# What does this patch of a PadR regulator want from a nanobody?

What does a binder meet when it lands on this target? Mostly helix: a greasy strip of isoleucines, leucine and alanine, edged with polar and charged side chains, with a short strand and loop at one side. The target is a DNA-binding transcriptional regulator of the PadR family, from Bacillales, and the sequence may be only one domain of it.

Target sequence: MIPISHEVYRMDRELMKGSIDILLLSEIITQDKYGFEIMESLKKKSADTYYMSEGTLYTALKRNELKGLVVSYWTKVKGSGRRKYYHITDAGCTQLIKQLAEWQKLNSIIRRCSALNEKSSC

The binder is a nanobody of 113 residues, and we begin from this version of it.

Starting binder sequence: DVQLVESGGGLVQPGGSLRLSCAASESSIADKLMAWYRQGPGEQRELVAVIITDDRLYYADSVKGRFTISRDNAKNMVYLLMSNLRPEDTAVYYCNRLFSEPWGQGTQVTVSS

Folding the sequences together gives this model.
Amino acid sequence: MIPISHEVYRMDRELMKGSIDILLLSEIITQDKYGFEIMESLKKKSADTYYMSEGTLYTALKRNELKGLVVSYWTKVKGSGRRKYYHITDAGCTQLIKQLAEWQKLNSIIRRCSALNEKSSC
Amino acid sequence: DVQLVESGGGLVQPGGSLRLSCAASESSIADKLMAWYRQGPGEQRELVAVIITDDRLYYADSVKGRFTISRDNAKNMVYLLMSNLRPEDTAVYYCNRLFSEPWGQGTQVTVSS
Repeated sequence: MIPISHEVYRMDRELMKGSIDILLLSEIITQDKYGFEIMESLKKKSADTYYMSEGTLYTALKRNELKGLVVSYWTKVKGSGRRKYYHITDAGCTQLIKQLAEWQKLNSIIRRCSALNEKSSC
Repeated sequence: DVQLVESGGGLVQPGGSLRLSCAASESSIADKLMAWYRQGPGEQRELVAVIITDDRLYYADSVKGRFTISRDNAKNMVYLLMSNLRPEDTAVYYCNRLFSEPWGQGTQVTVSS
């Protein structure tokens, strides 16, 4: 018997793949965050329908850092530890805005081509 | 339920200046990414400027160096200062949270000799 874990309400992972960088950059554009903070914020904002794994998160952070869209730095946390914070660069801000504009165009195309109550086809 | 009302448009000669205003009501805009868009006749609405933080701004290439976005959080206002206006800047200008709906009525800017 196949486990029914996908019956728990969650966003389709294949649909979310195309938006990983948008989600990541959106989380840090107004405030620098560390990795766990990004994951918790996405979970909260999605009303628990999306959880970005550590693997997905850090792979995307590394990719964006190599592209110059994000930089990281260490800071002291109260008590004993250090945390690695991520800061979106000016290039990252520009890329996020471009990606969001492209996403809106895609959304418009999908609506128009999927308007089952209108005379349209794709 | 933020309502946004644009104002300050008008007729101006090429090279002139205008300041557009965007009054927000119902909700604070202080922690929001606010944007100006424009739509010329027969064109799609295009992004013009974004204020991310007071020190972090984005401009479309077509308006860099001529337009300045700003906000006054105490008055819940966003502004667009347009300088060195050109005929191709003629459009209805809209203010909104970045990539959000719904849209207000906008304010018409016409640049003509």

Numbering simply runs along each chain, so it does not follow antibody conventions. Every structure and outcome here is computed, a model's estimate of binding and not a measurement.

Where does the starting binder touch? In CDR1, L33 sits against target I29. In CDR2, I52 covers target I29 and C93, V50 and Y58 meet target I97, and R56 pairs with target D90. In CDR3, F99 lies over target L100, A101 and Q104. Now let us change things, each time working from the best design so far.

## 1. L33F + I52L + F99Y

Imagine a version of this binder that differs from the starting design only by L33F + I52L + F99Y. How would its predicted affinity compare? All three old residues are greasy contacts: L33 on target I29, I52 on target I29 and C93, F99 on target L100, A101 and Q104.

Much lower, the model says, and the start stays in place. No trustworthy placement emerges for the mutant, so there are no new contacts to read. Perhaps the reshaped side chains no longer fit the greasy strip, but the three substitutions cannot be separated.

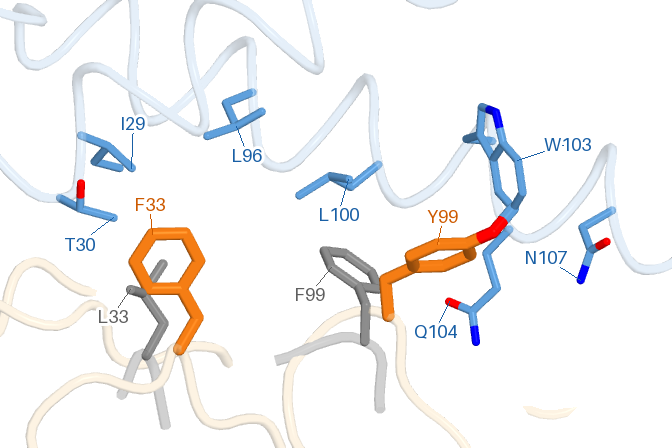
Close-up of L33F and F99Y, old side chains gray and new ones orange, with target residues including I29, L100 and Q104 in blue. Here and below, any dashes link polar atoms that lie close in one sampled model; the text follows the consensus of the predictions, so the two can differ.

## 2. Y58F + F99K

Does Y58F + F99K cost us anything in predicted binding? Y58, in CDR2, rests on target I97, and F99, in CDR3, covers target L100, A101 and Q104.

Yes, binding is predicted to be lost, and the starting design remains our reference. Again the model cannot place the mutant reliably. A charged lysine is probably a poor guest on a mostly greasy surface, though this pair alone does not prove which substitution is to blame.

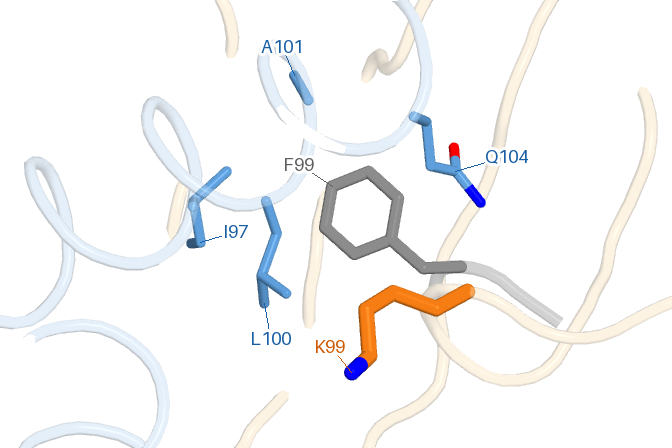
Close-up of F99K laid onto the earlier design's pose, with target residues I97, L100, A101 and Q104.

## 3. L33W + I52F + R56V

True or false: L33W + I52F + R56V would boost the binder's predicted affinity. L33 and I52 share target I29, and I52 also reaches C93. R56, in CDR2, hydrogen-bonds to the backbone of target I88 and T89 and forms a salt bridge with D90.

False; predicted affinity falls steeply, and the start is kept. The mutant has no dependable modelled interface. Valine carries no charge to answer target D90, which may be part of the trouble, but two enlarged side chains arrive with it.

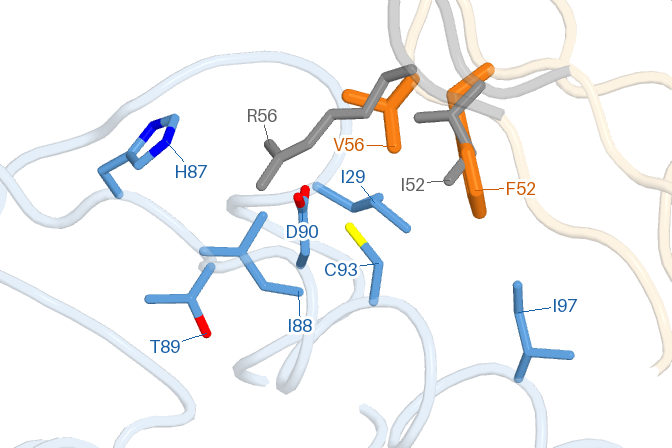
Close-up of I52F and R56V laid onto the earlier design's pose, with target residues including I29, T89, D90 and C93.

## 4. Y58F

Is predicted binding impaired by Y58F alone? The substitution removes only a hydroxyl from a CDR2 residue whose contact is target I97.

No, it is essentially preserved, so the starting design stays the reference. F58 still sits on target I97, although L33 loses its contact with target I29. The ring seems to matter more than the hydroxyl here. Look back, too, at the pair Y58F + F99K: suspicion now shifts toward the lysine.

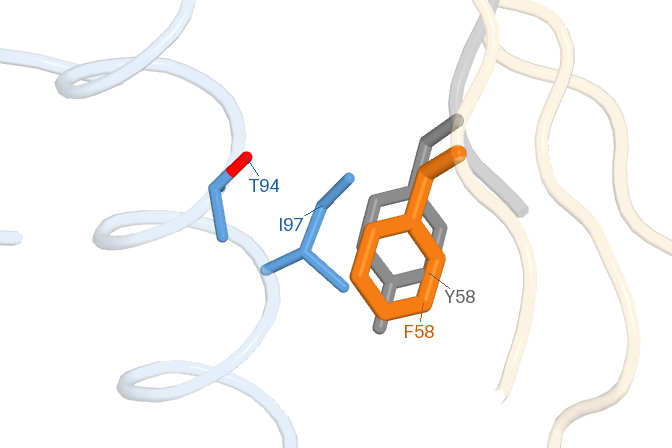
Close-up of Y58F, with target residues T94 and I97.

## 5. Y58N

What happens to binding when the binder carries Y58N? The same tyrosine on target I97 now gives way to a small polar side chain.

Binding probably stays level, and the starting design is retained. N58 keeps touching target I97 and adds a hydrogen bond to target T94. That new polar contact may make up for the lost ring.

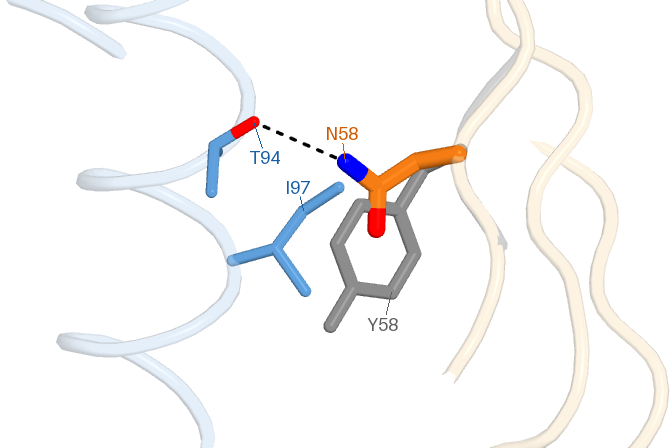
Close-up of Y58N, with target residues T94 and I97.

## 6. R56Q

Does R56Q help or hurt? Recall what R56 does: hydrogen bonds to the backbone of target I88 and T89, packing on I88, and a salt bridge with D90.

It hurts, by a large predicted margin, and the start stands. The model finds no convincing placement for the mutant. Glutamine is polar but uncharged, so it cannot replace the salt bridge with target D90. This time there is no second substitution to share the blame.

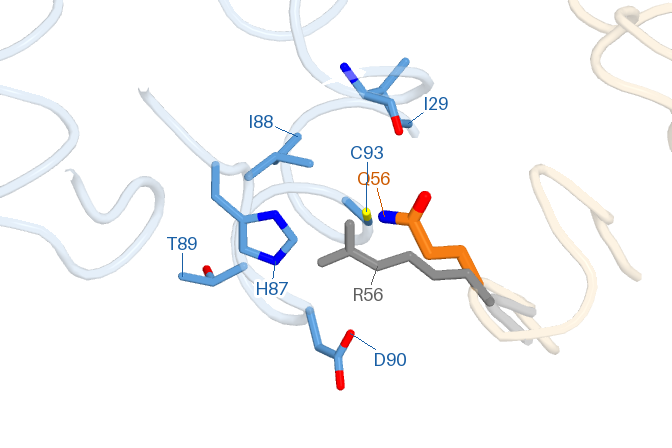
Close-up of R56Q laid onto the earlier design's pose, with target residues including I88, T89 and D90.

## 7. S28I + F99P

Imagine a version of the binder that differs from the starting design only by S28I + F99P. How would its predicted affinity compare? S28, in CDR1, has no steady target contact, while F99 covers target L100, A101 and Q104.

Higher, and this mutant becomes the best design so far. I28 still touches nothing steadily. P99 packs on target L100 and W103, and its backbone hydrogen-bonds to target Q104. Elsewhere, binder Y37 gains a hydrogen bond to Q104, I52 reaches I97 and L98 reaches L100. Compact, nonpolar proline seems to suit this spot, though the pair was tested only together.

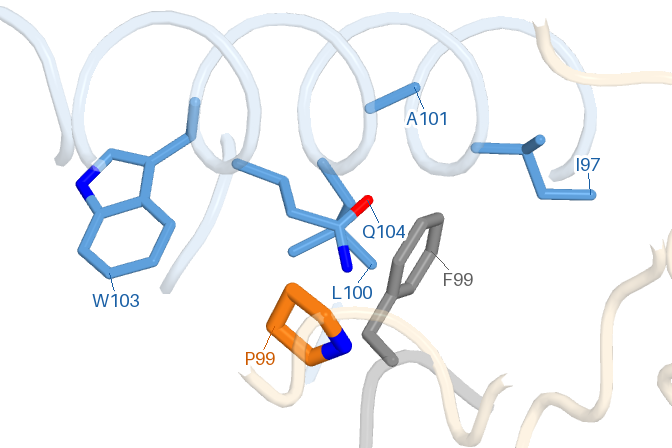
Close-up of F99P, with target residues including L100, W103 and Q104.

## 8. D55G + Y58F + E101T

Does D55G + Y58F + E101T cost us anything in predicted binding? D55, in CDR2, has no steady contact. Y58 now packs on target T94 and I97. E101, in CDR3, hydrogen-bonds to target N107 and forms a salt bridge with R111.

No cost; binding is predicted to improve, and the trio is carried forward. F58 spreads over target D90, C93 and I97, while T101 merely packs on N107. Some contacts disappear, including the backbone hydrogen bond from P99 to target Q104. The broader greasy contact of F58 may help, but nothing isolates it within the trio.

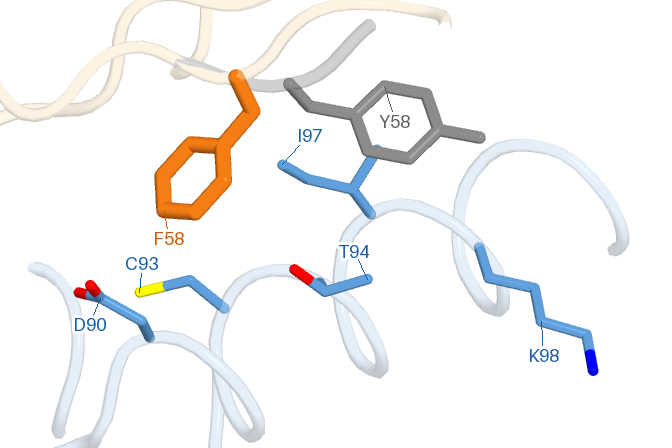
Close-up of Y58F, with target residues including D90, C93 and I97.

## 9. V50F + T53F

True or false: V50F + T53F would boost predicted affinity. Both residues are in CDR2: V50 packs on target I97, and T53 hydrogen-bonds to the backbone of target I29.

False; it drops sharply, and the best design so far is unchanged. Curiously, F50 touches more, namely target I29, C93 and I97, and F53 meets I29, T30 and Q31. But the whole binder shifts, and Y37 and N96 both lose their hydrogen bonds to target Q104. Two bulky rings probably force that move.

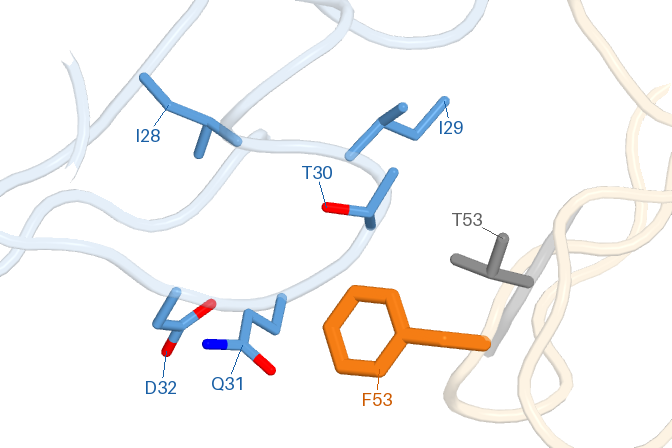
Close-up of T53F, with target residues including I29, T30 and Q31.

## 10. F58W + P99F + T101E

Is predicted binding impaired by F58W + P99F + T101E? F58 packs on target D90, C93 and I97, P99 on L100 and W103, and T101 on N107.

Yes, severely, so the reference does not move. W58 covers target T94 and I97, F99 returns to L100, A101 and Q104, and E101 finds no steady partner. The binder shifts, and again Y37 and N96 let go of target Q104. Added bulk may be responsible, but the three substitutions came as one.

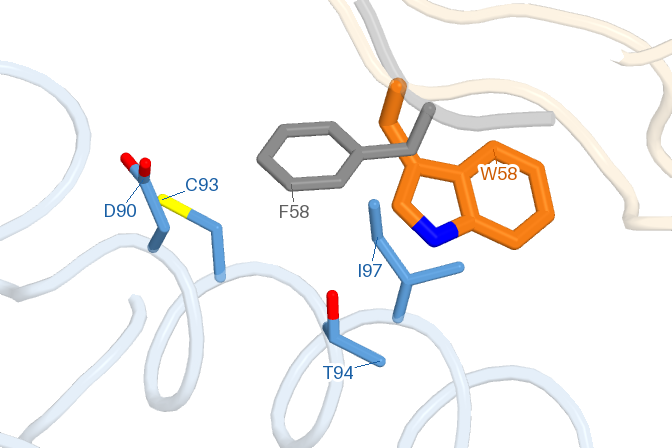
Close-up of F58W, with target residues D90, C93, T94 and I97.

## 11. D31N

What happens to binding when the binder carries D31N? D31 lies in CDR1 and has no steady target contact.

Binding probably stays level, and the best design so far is kept. N31 touches nothing steadily either. Removing a charge that has no partner at the interface would be expected to matter little.

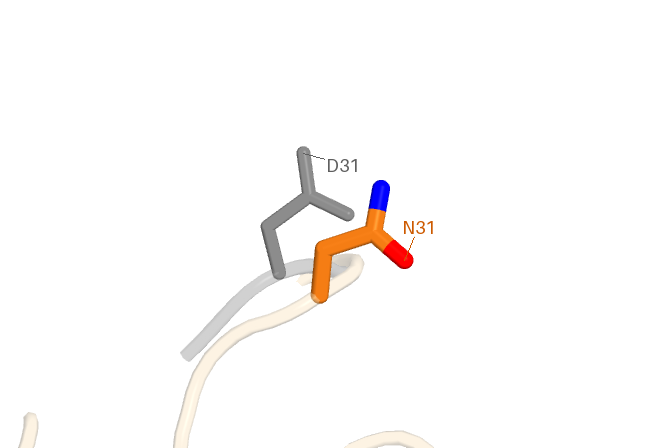
Close-up of D31N, where no target residue is close enough to be drawn.

## 12. N96I

Does N96I help or hurt? N96, in CDR3, hydrogen-bonds to target Q104.

It hurts, and the predicted loss is large; N96 stays. I96 only grazes target Q104, and nearby contacts fade: F58 with D90, L98 with I97, T101 with N107. Isoleucine's side chain cannot hydrogen-bond, which likely leaves Q104 without a partner at this position.

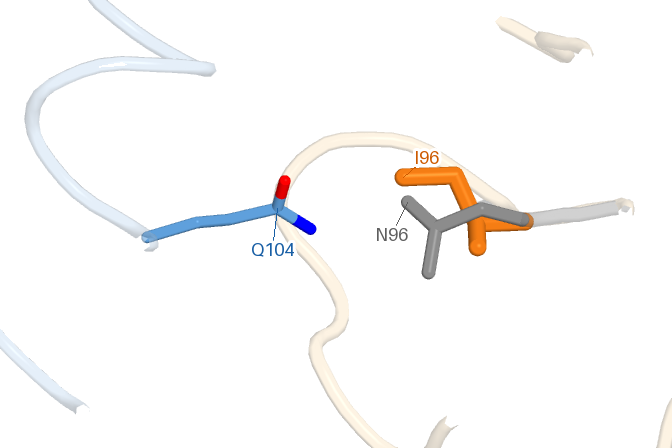
Close-up of N96I, with target residue Q104.

## 13. F58N + S100A

Imagine a version that differs from the best design so far only by F58N + S100A. How would its predicted affinity compare? F58 packs on target D90, C93 and I97, and S100, in CDR3, uses its backbone to hydrogen-bond to target Q104.

Lower, so neither substitution is adopted. N58 bonds to target T94 and still touches I97, and A100 keeps the backbone hydrogen bond. N96, however, loses its bond to Q104. Asparagine covers less greasy surface than phenylalanine, a plausible but unisolated cause.

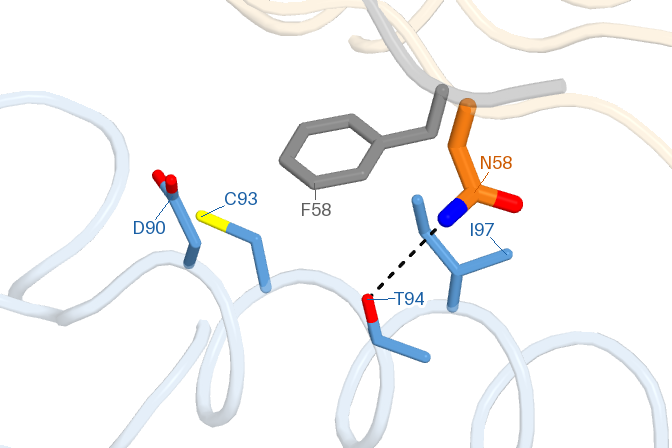
Close-up of F58N, with target residues D90, C93, T94 and I97.

## 14. T53P

Does T53P cost us anything in predicted binding? T53, in CDR2, hydrogen-bonds to the backbone of target I29.

No, it is predicted to gain binding, and P53 joins the best design so far. The hydrogen bond goes, and P53 packs on target T30 instead. Proline's rigidity might steady the loop, but the contacts alone do not explain the gain.

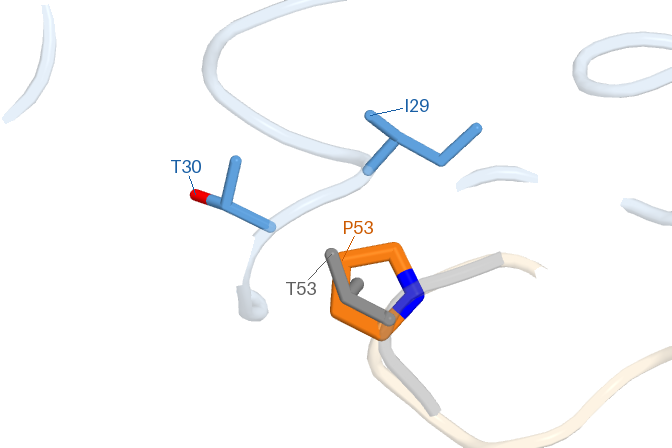
Close-up of T53P, with target residues I29 and T30.

## 15. V50Y + N96W + P99Y

True or false: V50Y + N96W + P99Y would boost predicted affinity. V50 packs on target I97, N96 hydrogen-bonds to Q104, and P99 packs on L100 and W103.

False; it falls far, and the reference holds. The model offers no reliable arrangement for this mutant. Three large aromatic side chains probably crowd the interface, though we cannot say which does most harm.

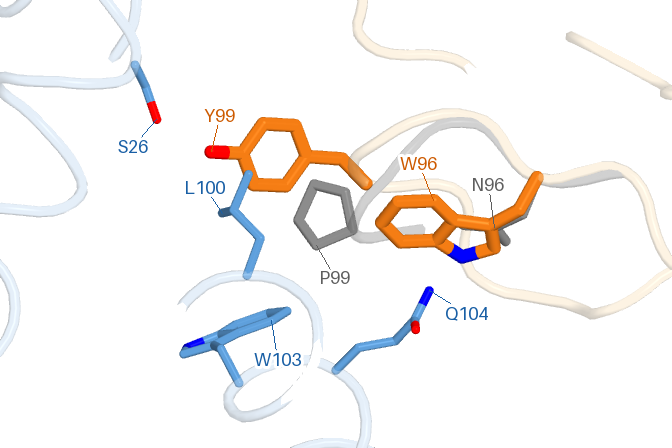
Close-up of N96W and P99Y laid onto the earlier design's pose, with target residues including L100, W103 and Q104.

## 16. K32S + L33I

Is predicted binding impaired by K32S + L33I? Both are in CDR1. K32 has no steady target contact, and L33 packs on target I29.

No, it is roughly preserved, and the best design so far stays as it is. S32 remains without a steady contact and I33 still packs on target I29, while the binder's own W103 loses its touch on target Q104. Leucine and isoleucine are similar in size and greasiness, which probably explains the tie.

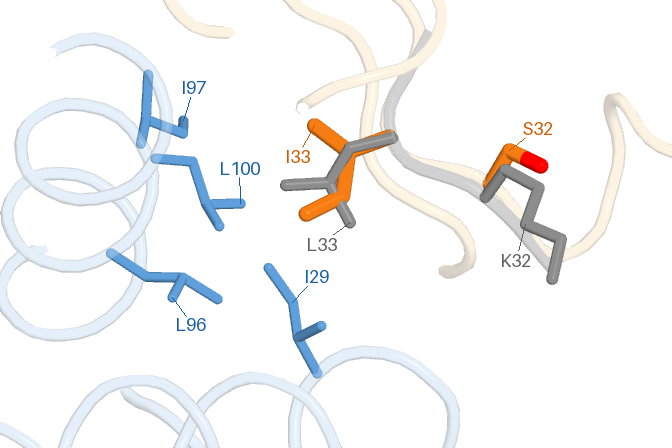
Close-up of K32S and L33I, with target residues I29, L96, I97 and L100.

## 17. P53V + N96Q

What happens to binding when the binder carries P53V + N96Q? P53 packs on target T30, and N96 hydrogen-bonds to target Q104.

Binding probably deteriorates, and badly, so both old residues remain. V53 barely meets target I29 and T30. Q96 does keep the bond to Q104, yet Y37 loses its own, and L98 and P99 lose contacts with L100 and W103. Glutamine's extra length may disturb the neighbors, but the pair is not separated.

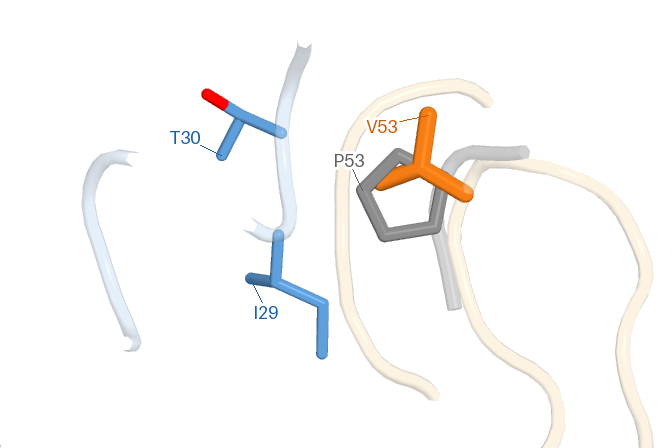
Close-up of P53V, with target residues I29 and T30.

## The design we end with

Which design is left standing? The one carrying S28I, T53P, D55G, Y58F, F99P and E101T, predicted to bind far better than the start.

Final binder sequence: DVQLVESGGGLVQPGGSLRLSCAASESIIADKLMAWYRQGPGEQRELVAVIIPDGRLFYADSVKGRFTISRDNAKNMVYLLMSNLRPEDTAVYYCNRLPSTPWGQGTQVTVSS

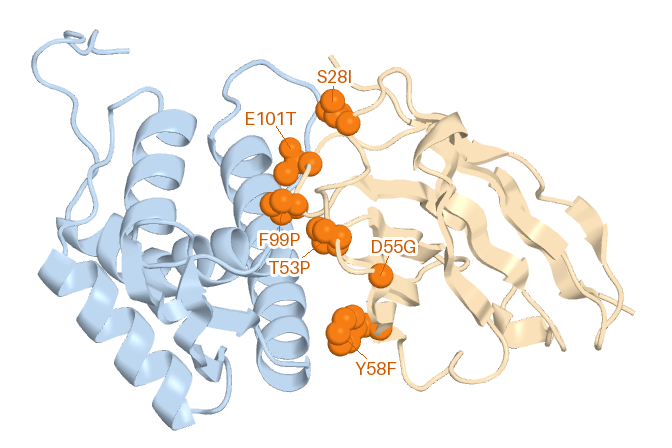
The whole final complex, target pale blue and binder pale orange, with the side chains that differ from the start as orange spheres.

## So what does this target want?

Which positions carry the interface? The predictions favor a positive charge at binder position 56, facing target D90: R56Q alone is very costly. They also favor asparagine at 96, beside target Q104. Isoleucine alone fails there, and glutamine fails in a pair even with its hydrogen bond intact, so the bond by itself is not enough.

What about the greasy strip? At 33, leucine or isoleucine suits target I29, while larger aromatics appear only in failing combinations. Keeping V50 and I52 looks prudent, since every replacement tried there came in a losing group. Position 58 is more forgiving: tyrosine, phenylalanine and asparagine tie in the starting design, though phenylalanine belongs to the final one.

And the loops? Proline at 53 earns its place alone. Proline at 99, over target L100 and W103, arrived with S28I, so its credit is shared; lysine there looks unwelcome. Threonine at 101 is favored only as part of a trio.

What should we avoid, then? Mainly losing the charge at 56, replacing N96, and crowding several bulky aromatics into the interface at once. More contacts did not guarantee a better prediction, and whether any of these designs truly binds remains unknown.